Designing a nanobody against a LytTR family DNA-binding protein

The target was a LytTR family DNA-binding domain-containing protein from Bacillaceae.

Target sequence: MLKIEDIYFVYSQGAKVYFQTDENEYESKRKLYELEELLEKDFVRLNKSTLVNVSKISSMRMEKMGIMQILMDNDTTAHASRIYLKGLKKRLGIGRYT

Starting nanobody, numbered sequentially along the chain: QVQLQESGGGLVQAGGSLRLSCAASGSVTDISTMGWYRQAPGKLRELVAAITIRGRITYADSVKGRFTISRDNAKNTVYLQMNSLKAEDTAVYYCNAKIRLVGSKDDYWGQGTQVTVSS

Predicted starting complex, target first:
């Protein structure tokens, strides 16, 4: 049984959606937008294909071109695209929101 | 792709010291972990030391207290200071870089540098 606290990312690749844990990946039958709604308390969207578990974020670093590198507590890297940064920062309680 | 270039190997007497360096080039932005593995003739490749971009360090028990790993994130370079060398440290030392991303993980390896400890 897969627990929410074990999931680092939910992502789409090809026509399929996956839960990524520390060591394994599990396919979901739900679409990414459905999981975004169902998991809204624990996850936030980073880009068109990826949701991140906010409790597992270690740090963030701005990269060139307005892309944010997201470093997880297991050293996995993800990238947030510019249009999702405001929502991500609001969810994490950092920076000013306008 | 990541390219790794090791340097600093050589011949040293037991009790001596060597410092290895490994510089990463290419697509280095997402390198999370760099480290050193070694392989002696007839043996499997084994972890020696690893350091994450956040500075978390792991050592093999056989080298703990004698070897020190460090990392210059701005240069994407990892170093291994090897002190109190023993004959059993003789091996080819390989630099490793790990990239872990959403939906993928990759390991990159250098060509290796020989360390030989004579008695």

All structures and binding effects described here were predicted by computation, not measured in a laboratory.

Round 1. The starting design, the first parent, received D30E/R54Y/R100T/L101F. Asp30 in CDR1 had hydrogen-bonded to target Gln69 and His79, and Arg54 in CDR2 had bonded to target Ser58, Asp73 and Asp75. In CDR3, Arg100 and Leu101 had touched target Thr77. The variant was a far poorer predicted binder, with no reliable pose. All three loops had changed, so no one mutation could be blamed.

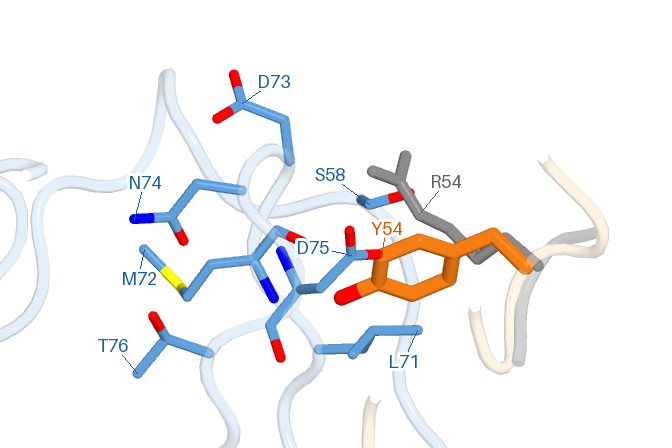
R54Y overlaid on the parent's pose near target Ser58, Leu71, Asp73 and Asp75, with the old side chain gray, the new one orange and target residues blue. These views use one predicted model apiece and draw its polar contacts as dashes; the text goes by what most predictions agree on, which may be fewer bonds.

Round 2. D30S/S32A altered CDR1, where Asp30 had made its hydrogen bonds near the like-charged target Glu63, and Ser32 had rested against target Asp75. Predicted binding was essentially unchanged, and the parent stayed. Ala32 kept its contact, while Ser30 only grazed the target. Relief of charge repulsion may have offset the lost bonds.

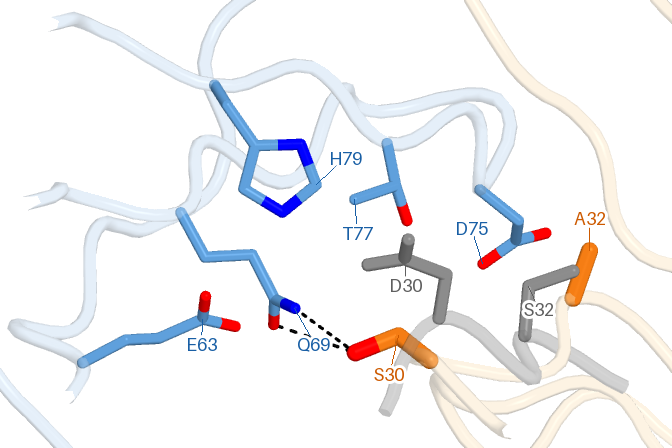
D30S/S32A with target Glu63, Gln69, Asp75 and His79.

Round 3. R56K/G103A replaced CDR2's Arg56, salt-bridged to target Asp75, and CDR3's Gly103, whose backbone bonded to target Gln20. The variant scored far below the parent and could not be placed confidently. Lysine may have reproduced the bridge poorly, or even a methyl group may have crowded position 103.

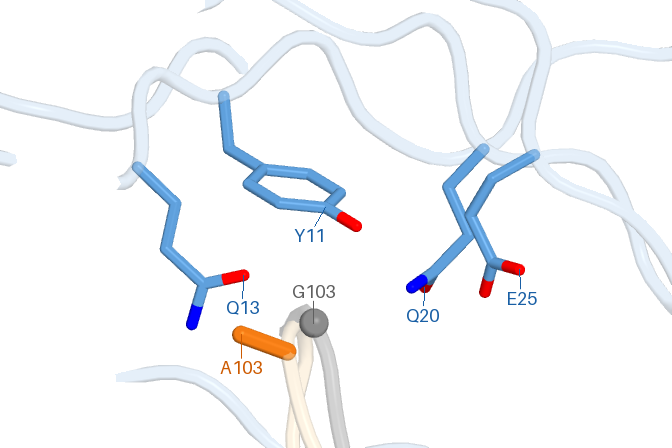
G103A with target Tyr11, Gln13, Gln20 and Glu25.

Round 4. In T29S/V102P, CDR1's Thr29 had only brushed the target, whereas CDR3's Val102 had packed against target Phe9, Tyr11, Thr50 and Ala78. Predicted binding improved, making this the new parent. Pro102 kept that packing. The binder gained backbone hydrogen bonds from Ser29 to target Gln69 and from Gly103 to target Gln13, but lost Leu101's to target Gln20. Proline may have stiffened the loop favorably, though either mutation could have been responsible.

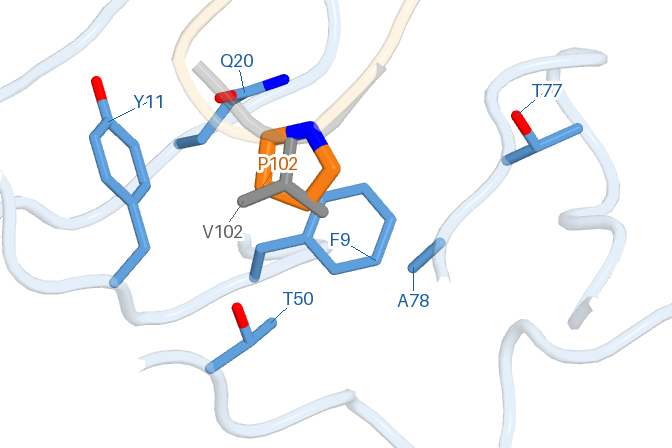
V102P with target Phe9, Tyr11, Thr50 and Ala78.

Round 5. D30S/R100Y removed Asp30's bonds to target Gln69 and His79 and replaced Arg100, which lay against target Thr76 and paired backbones with target Thr77. Predicted binding was greatly reduced. Tyr100 kept both contacts, Ser30 made little contact, and Ser32 left target Asp75. Since D30S had been tolerated in round 2, suspicion fell on R100Y, although the background differed.

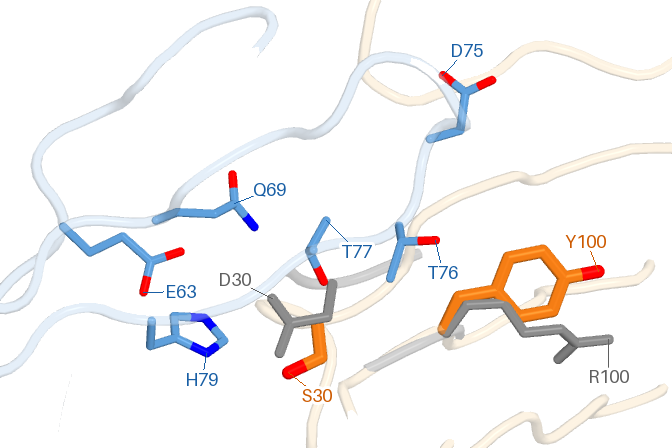
D30S/R100Y with target Gln69, Thr76, Thr77 and His79.

Round 6. R54Y/P102F put aromatic rings in place of Arg54, which spanned target Ser58, Leu71, Asp73 and Asp75, and Pro102, which sat against target Phe9 and Tyr11. The pair was predicted to impair binding severely, and no dependable pose emerged. Tyrosine lacked arginine's charge beside the aspartates, and phenylalanine may have been too bulky.

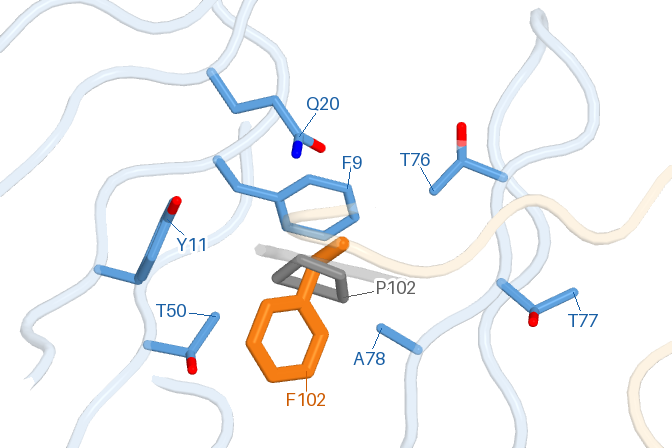
P102F with target Phe9, Tyr11, Thr50 and Ala78.

Round 7. R54Y/P102N altered the same two contact points, now with a small polar residue at binder position 102. It too scored far below the parent, without a settled pose. Asparagine plausibly suited the largely hydrophobic patch poorly, but the shared R54Y could have explained both rounds.

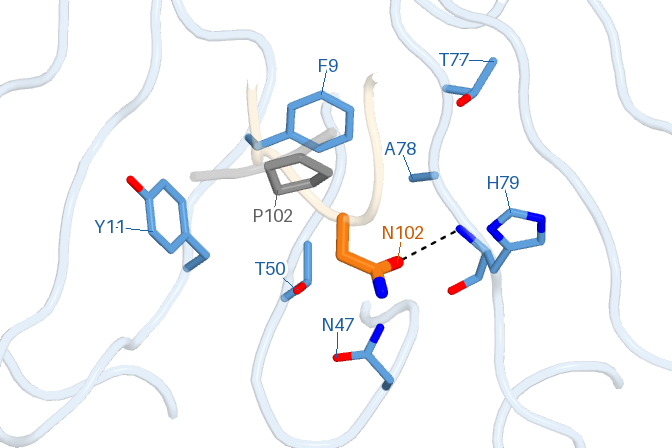
P102N with target Phe9, Tyr11, Thr50 and Ala78.

Round 8. I53V/K98E shortened CDR2's Ile53, which touched target Leu71, and reversed the charge of CDR3's Lys98, which had no steady contact. This was a better predicted binder and became the parent. Val53 touched both target Leu71 and Asp75, while Glu98 stayed out of contact. Arg54 gained a backbone bond to target Asp75 as Ser32 lost its bond to that residue, and Arg100 gained a salt bridge and hydrogen bond to target Asp22. Either mutation may have helped the loops settle.

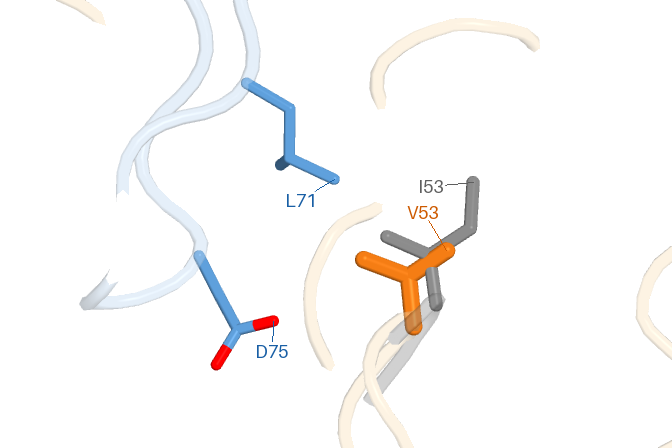
I53V with target Leu71 and Asp75.

Round 9. T52I/R100T/L101Y/G103P changed CDR2's Thr52, hydrogen-bonded to target Asp75, and the CDR3 residues that met target Asp22, Thr77, Gln13 and Gln20. Predicted binding fell sharply, leaving the pose uncertain. Isoleucine lacked the hydroxyl, threonine the charge, and proline glycine's flexibility and backbone NH; any of these losses could have mattered.

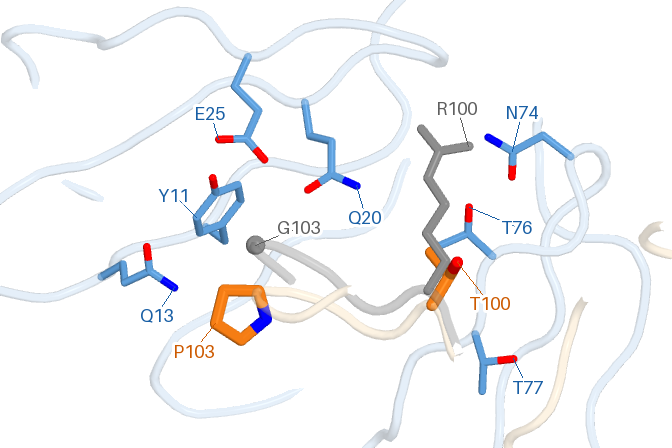
R100T/G103P overlaid on the parent's pose near target Gln13, Gln20, Thr76 and Thr77.

Round 10. D30S/S32D/R100F/G103P replaced CDR1 residues touching target Gln69, His79 and Asp75, along with Arg100, bridged to target Asp22, and Gly103, bonded to the target's Gln13 and Gln20. The result was a much poorer predicted binder with no trustworthy pose. Besides the likely CDR3 losses, Asp32 may have been repelled by target Asp75.

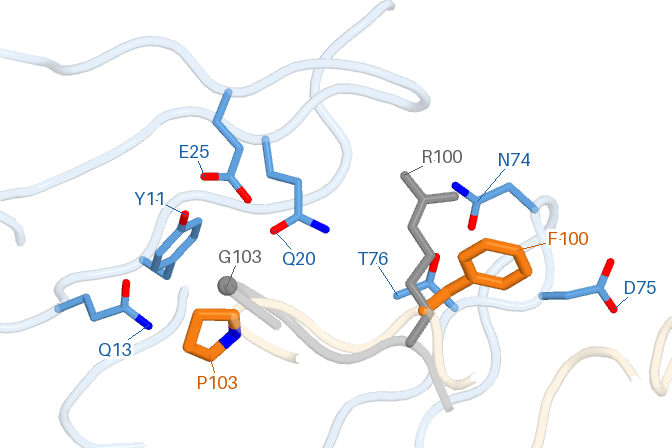
R100F/G103P overlaid on the parent's pose near target Gln13, Gln20, Asp75 and Thr76.

Round 11. R54Q/R100M exchanged the arginines beside target Asp73, Asp75 and Asp22 for long, neutral side chains. The variant scored far below the parent, and its placement was unreliable. Length alone apparently could not replace positive charge and hydrogen bonding at one or both sites.

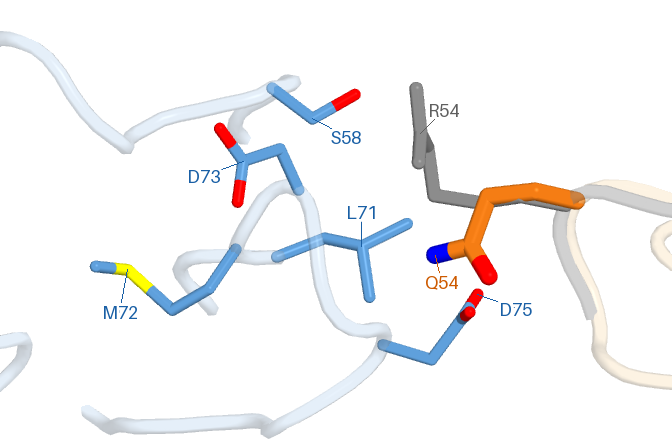
R54Q overlaid on the parent's pose near target Ser58, Leu71, Asp73 and Asp75.

Round 12. T33S/V53R/G55P/P102I changed two binder residues without steady contacts, plus Val53, against target Leu71 and Asp75, and Pro102, on the target's aromatic patch. Predicted binding was much reduced. Ile102 preserved the packing. Arg53 bonded to target Gln69 and Thr77 but approached the like-charged target Arg61. Asp30 lost its bond to target His79, and Arg54 its hold on target Leu71 and its bond to Ser58, suggesting that the CDR2 mutations had disturbed their neighbors.

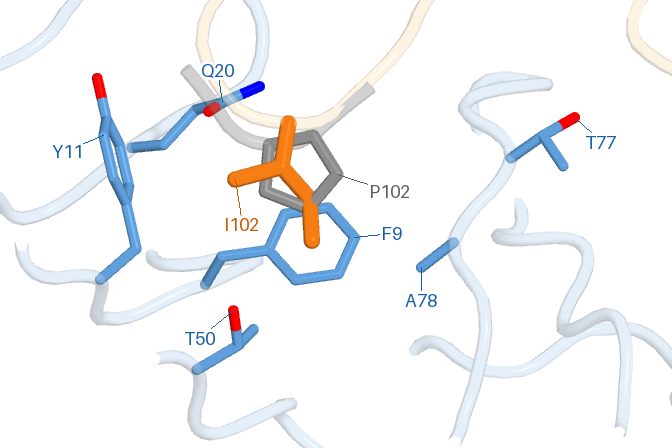
P102I with target Phe9, Tyr11, Thr50 and Ala78.

Round 13. D30Y/V53L/R100L/L101Y replaced the hydrogen-bonding Asp30 and salt-bridging Arg100, and enlarged Val53 and Leu101, which touched target Leu71 and Thr77 respectively. The variant was a poorer predicted binder. Tyr30 packed against target Arg61, Gln69, Ile70 and Leu71, and Leu100 kept the backbone pairing but not the bridge to target Asp22. The added packing apparently did not repay the lost polar contacts.

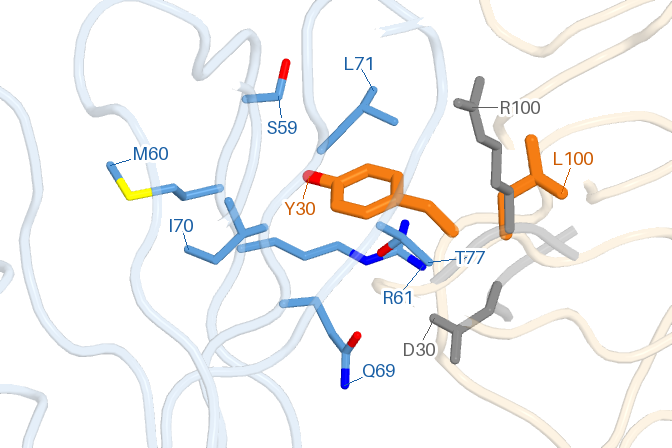
D30Y/R100L with target Arg61, Gln69, Leu71 and Thr77.

Round 14. D30R/L101Q reversed the charge of Asp30, near target Glu63, and made Leu101, against target Thr77, polar. It was predicted to impair binding. Gln101 kept its contact, but Arg30 formed no bridge to target Glu63 and only skimmed the surface. The likely cost was the loss of bonds to target Gln69 and His79.

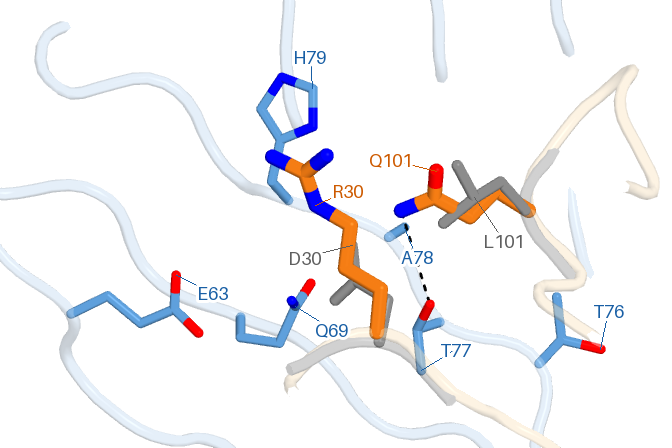
D30R/L101Q with target Glu63, Gln69, Thr77 and His79.

Round 15. D30A/R56F removed Asp30's hydrogen-bonding carboxylate and Arg56's salt bridge to target Asp75. Predicted binding dropped steeply, and no confident model of the complex resulted. Together with round 3, this hinted that position 56 needed arginine, though neither round isolated it.

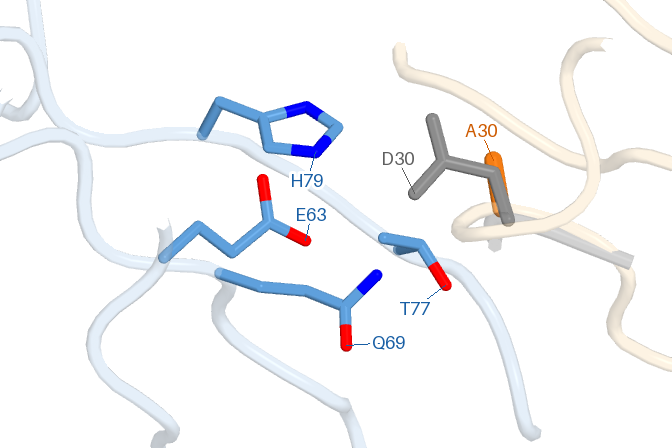
D30A with target Glu63, Gln69, Thr77 and His79.

Round 16. R100L/G103F replaced Arg100, the partner of target Asp22, and Gly103, which lay against target Gln13 and Gln20. This variant scored far below the parent and lacked a credible pose. Because a variant with Leu100 had retained a pose in round 13, bulk at position 103 was the likelier disruption.

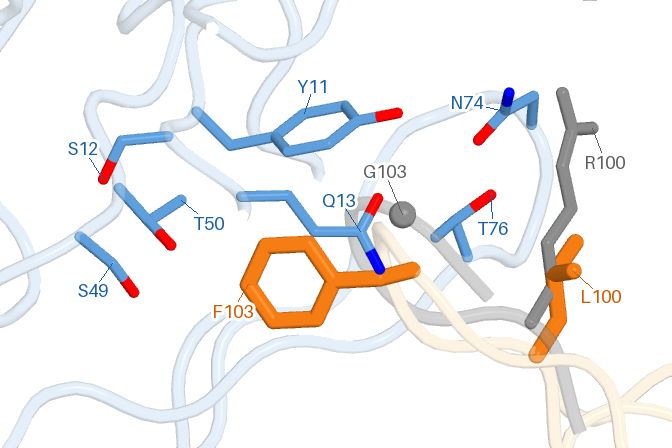
R100L/G103F with target Tyr11, Gln13, Thr50 and Thr76.

Round 17. R100K/L101F kept a positive charge at the position facing target Asp22 and enlarged Leu101, beside target Thr77. Predicted binding was reduced. Phe101 additionally reached target His79, but Lys100 made neither bond to target Asp22, and Gly103 lost its bond to target Gln13. Arginine's reach and branched tip may have mattered beyond its charge.

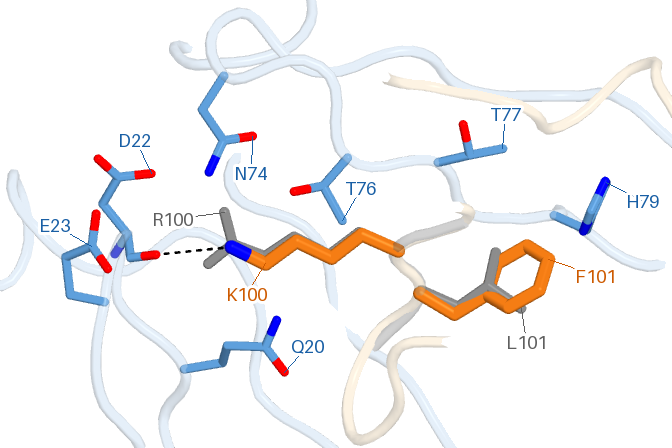
R100K/L101F with target Asp22, Thr76, Thr77 and His79.

Round 18. S29T/T52E/R54K/L101P altered Ser29, bonded to target Gln69; Thr52 and Arg54, both bonded to target Asp75; and Leu101, against target Thr77. It was a far poorer predicted binder whose pose remained unresolved. Glu52 may have been repelled by target Asp75, while Lys54 offered fewer hydrogen-bond donors and Pro101 constrained the backbone.

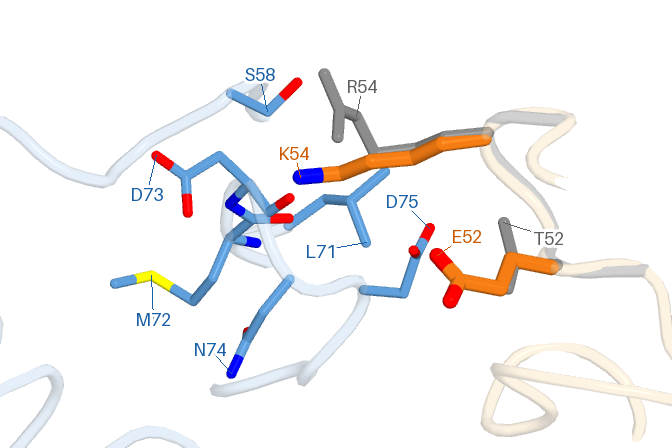
R54K/T52E overlaid on the parent's pose near target Ser58, Leu71, Asp73 and Asp75.

Round 19. V28T/T33S/L101T/S104R changed Leu101, against target Thr77, and three CDR1 and CDR3 residues with no steady contact. The variant scored above the parent and replaced it. Thr101 touched the target only lightly, and the other three still made no lasting contact. Asp30 no longer lay close to target Glu63, which may have eased repulsion, but the contacts did not otherwise explain the gain.

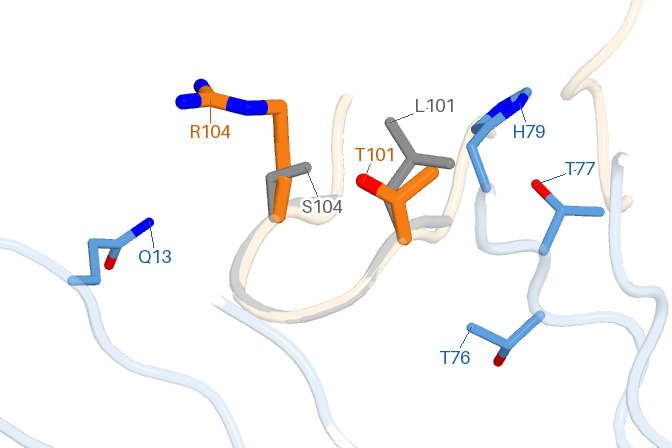
L101T/S104R with target Gln13, Thr76, Thr77 and His79.

The round 19 design was the best overall, combining the mutations of rounds 4, 8 and 19. It was a far better predicted binder than the start, with a confidently modelled interface.

Final sequence: QVQLQESGGGLVQAGGSLRLSCAASGSTSDISSMGWYRQAPGKLRELVAAITVRGRITYADSVKGRFTISRDNAKNTVYLQMNSLKAEDTAVYYCNAEIRTPGRKDDYWGQGTQVTVSS

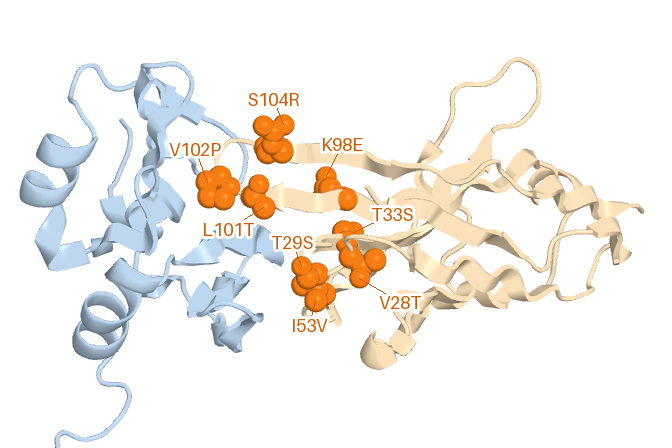
The final complex, with the target pale blue, the binder pale orange and side chains that differ from the start as orange spheres.

The predictions favored arginines facing the target's acidic residues: binder Arg54 at Asp73 and Asp75, Arg56 at Asp75, and Arg100 at Asp22, with its backbone paired to target Thr77. Every variant that replaced one of them, even with lysine, scored lower, although other mutations were always present. Around target Asp75 and Leu71, the favored binder residues were a hydrogen-bonding Thr52 and a compact, hydrophobic Val53.

In CDR3, the predictions favored a compact nonpolar residue, Pro102, against target Phe9, Tyr11, Thr50 and Ala78, followed by Gly103, whose backbone met target Gln13 and Gln20. Binder position 101 did not need a large side chain. In CDR1, they favored Ser29 and Asp30 bonding to target Gln69, with Asp30 also reaching Thr77 and His79, though serine was once tolerated in its place.

The changes to avoid, on this predicted evidence, were losing those arginines, adding any side chain at binder position 103, placing acidic residues beside target Asp75, and trading polar contacts for bulk. The predicted gains all came from mutations at the edge of the interface or modest changes within it that left its main anchors in place.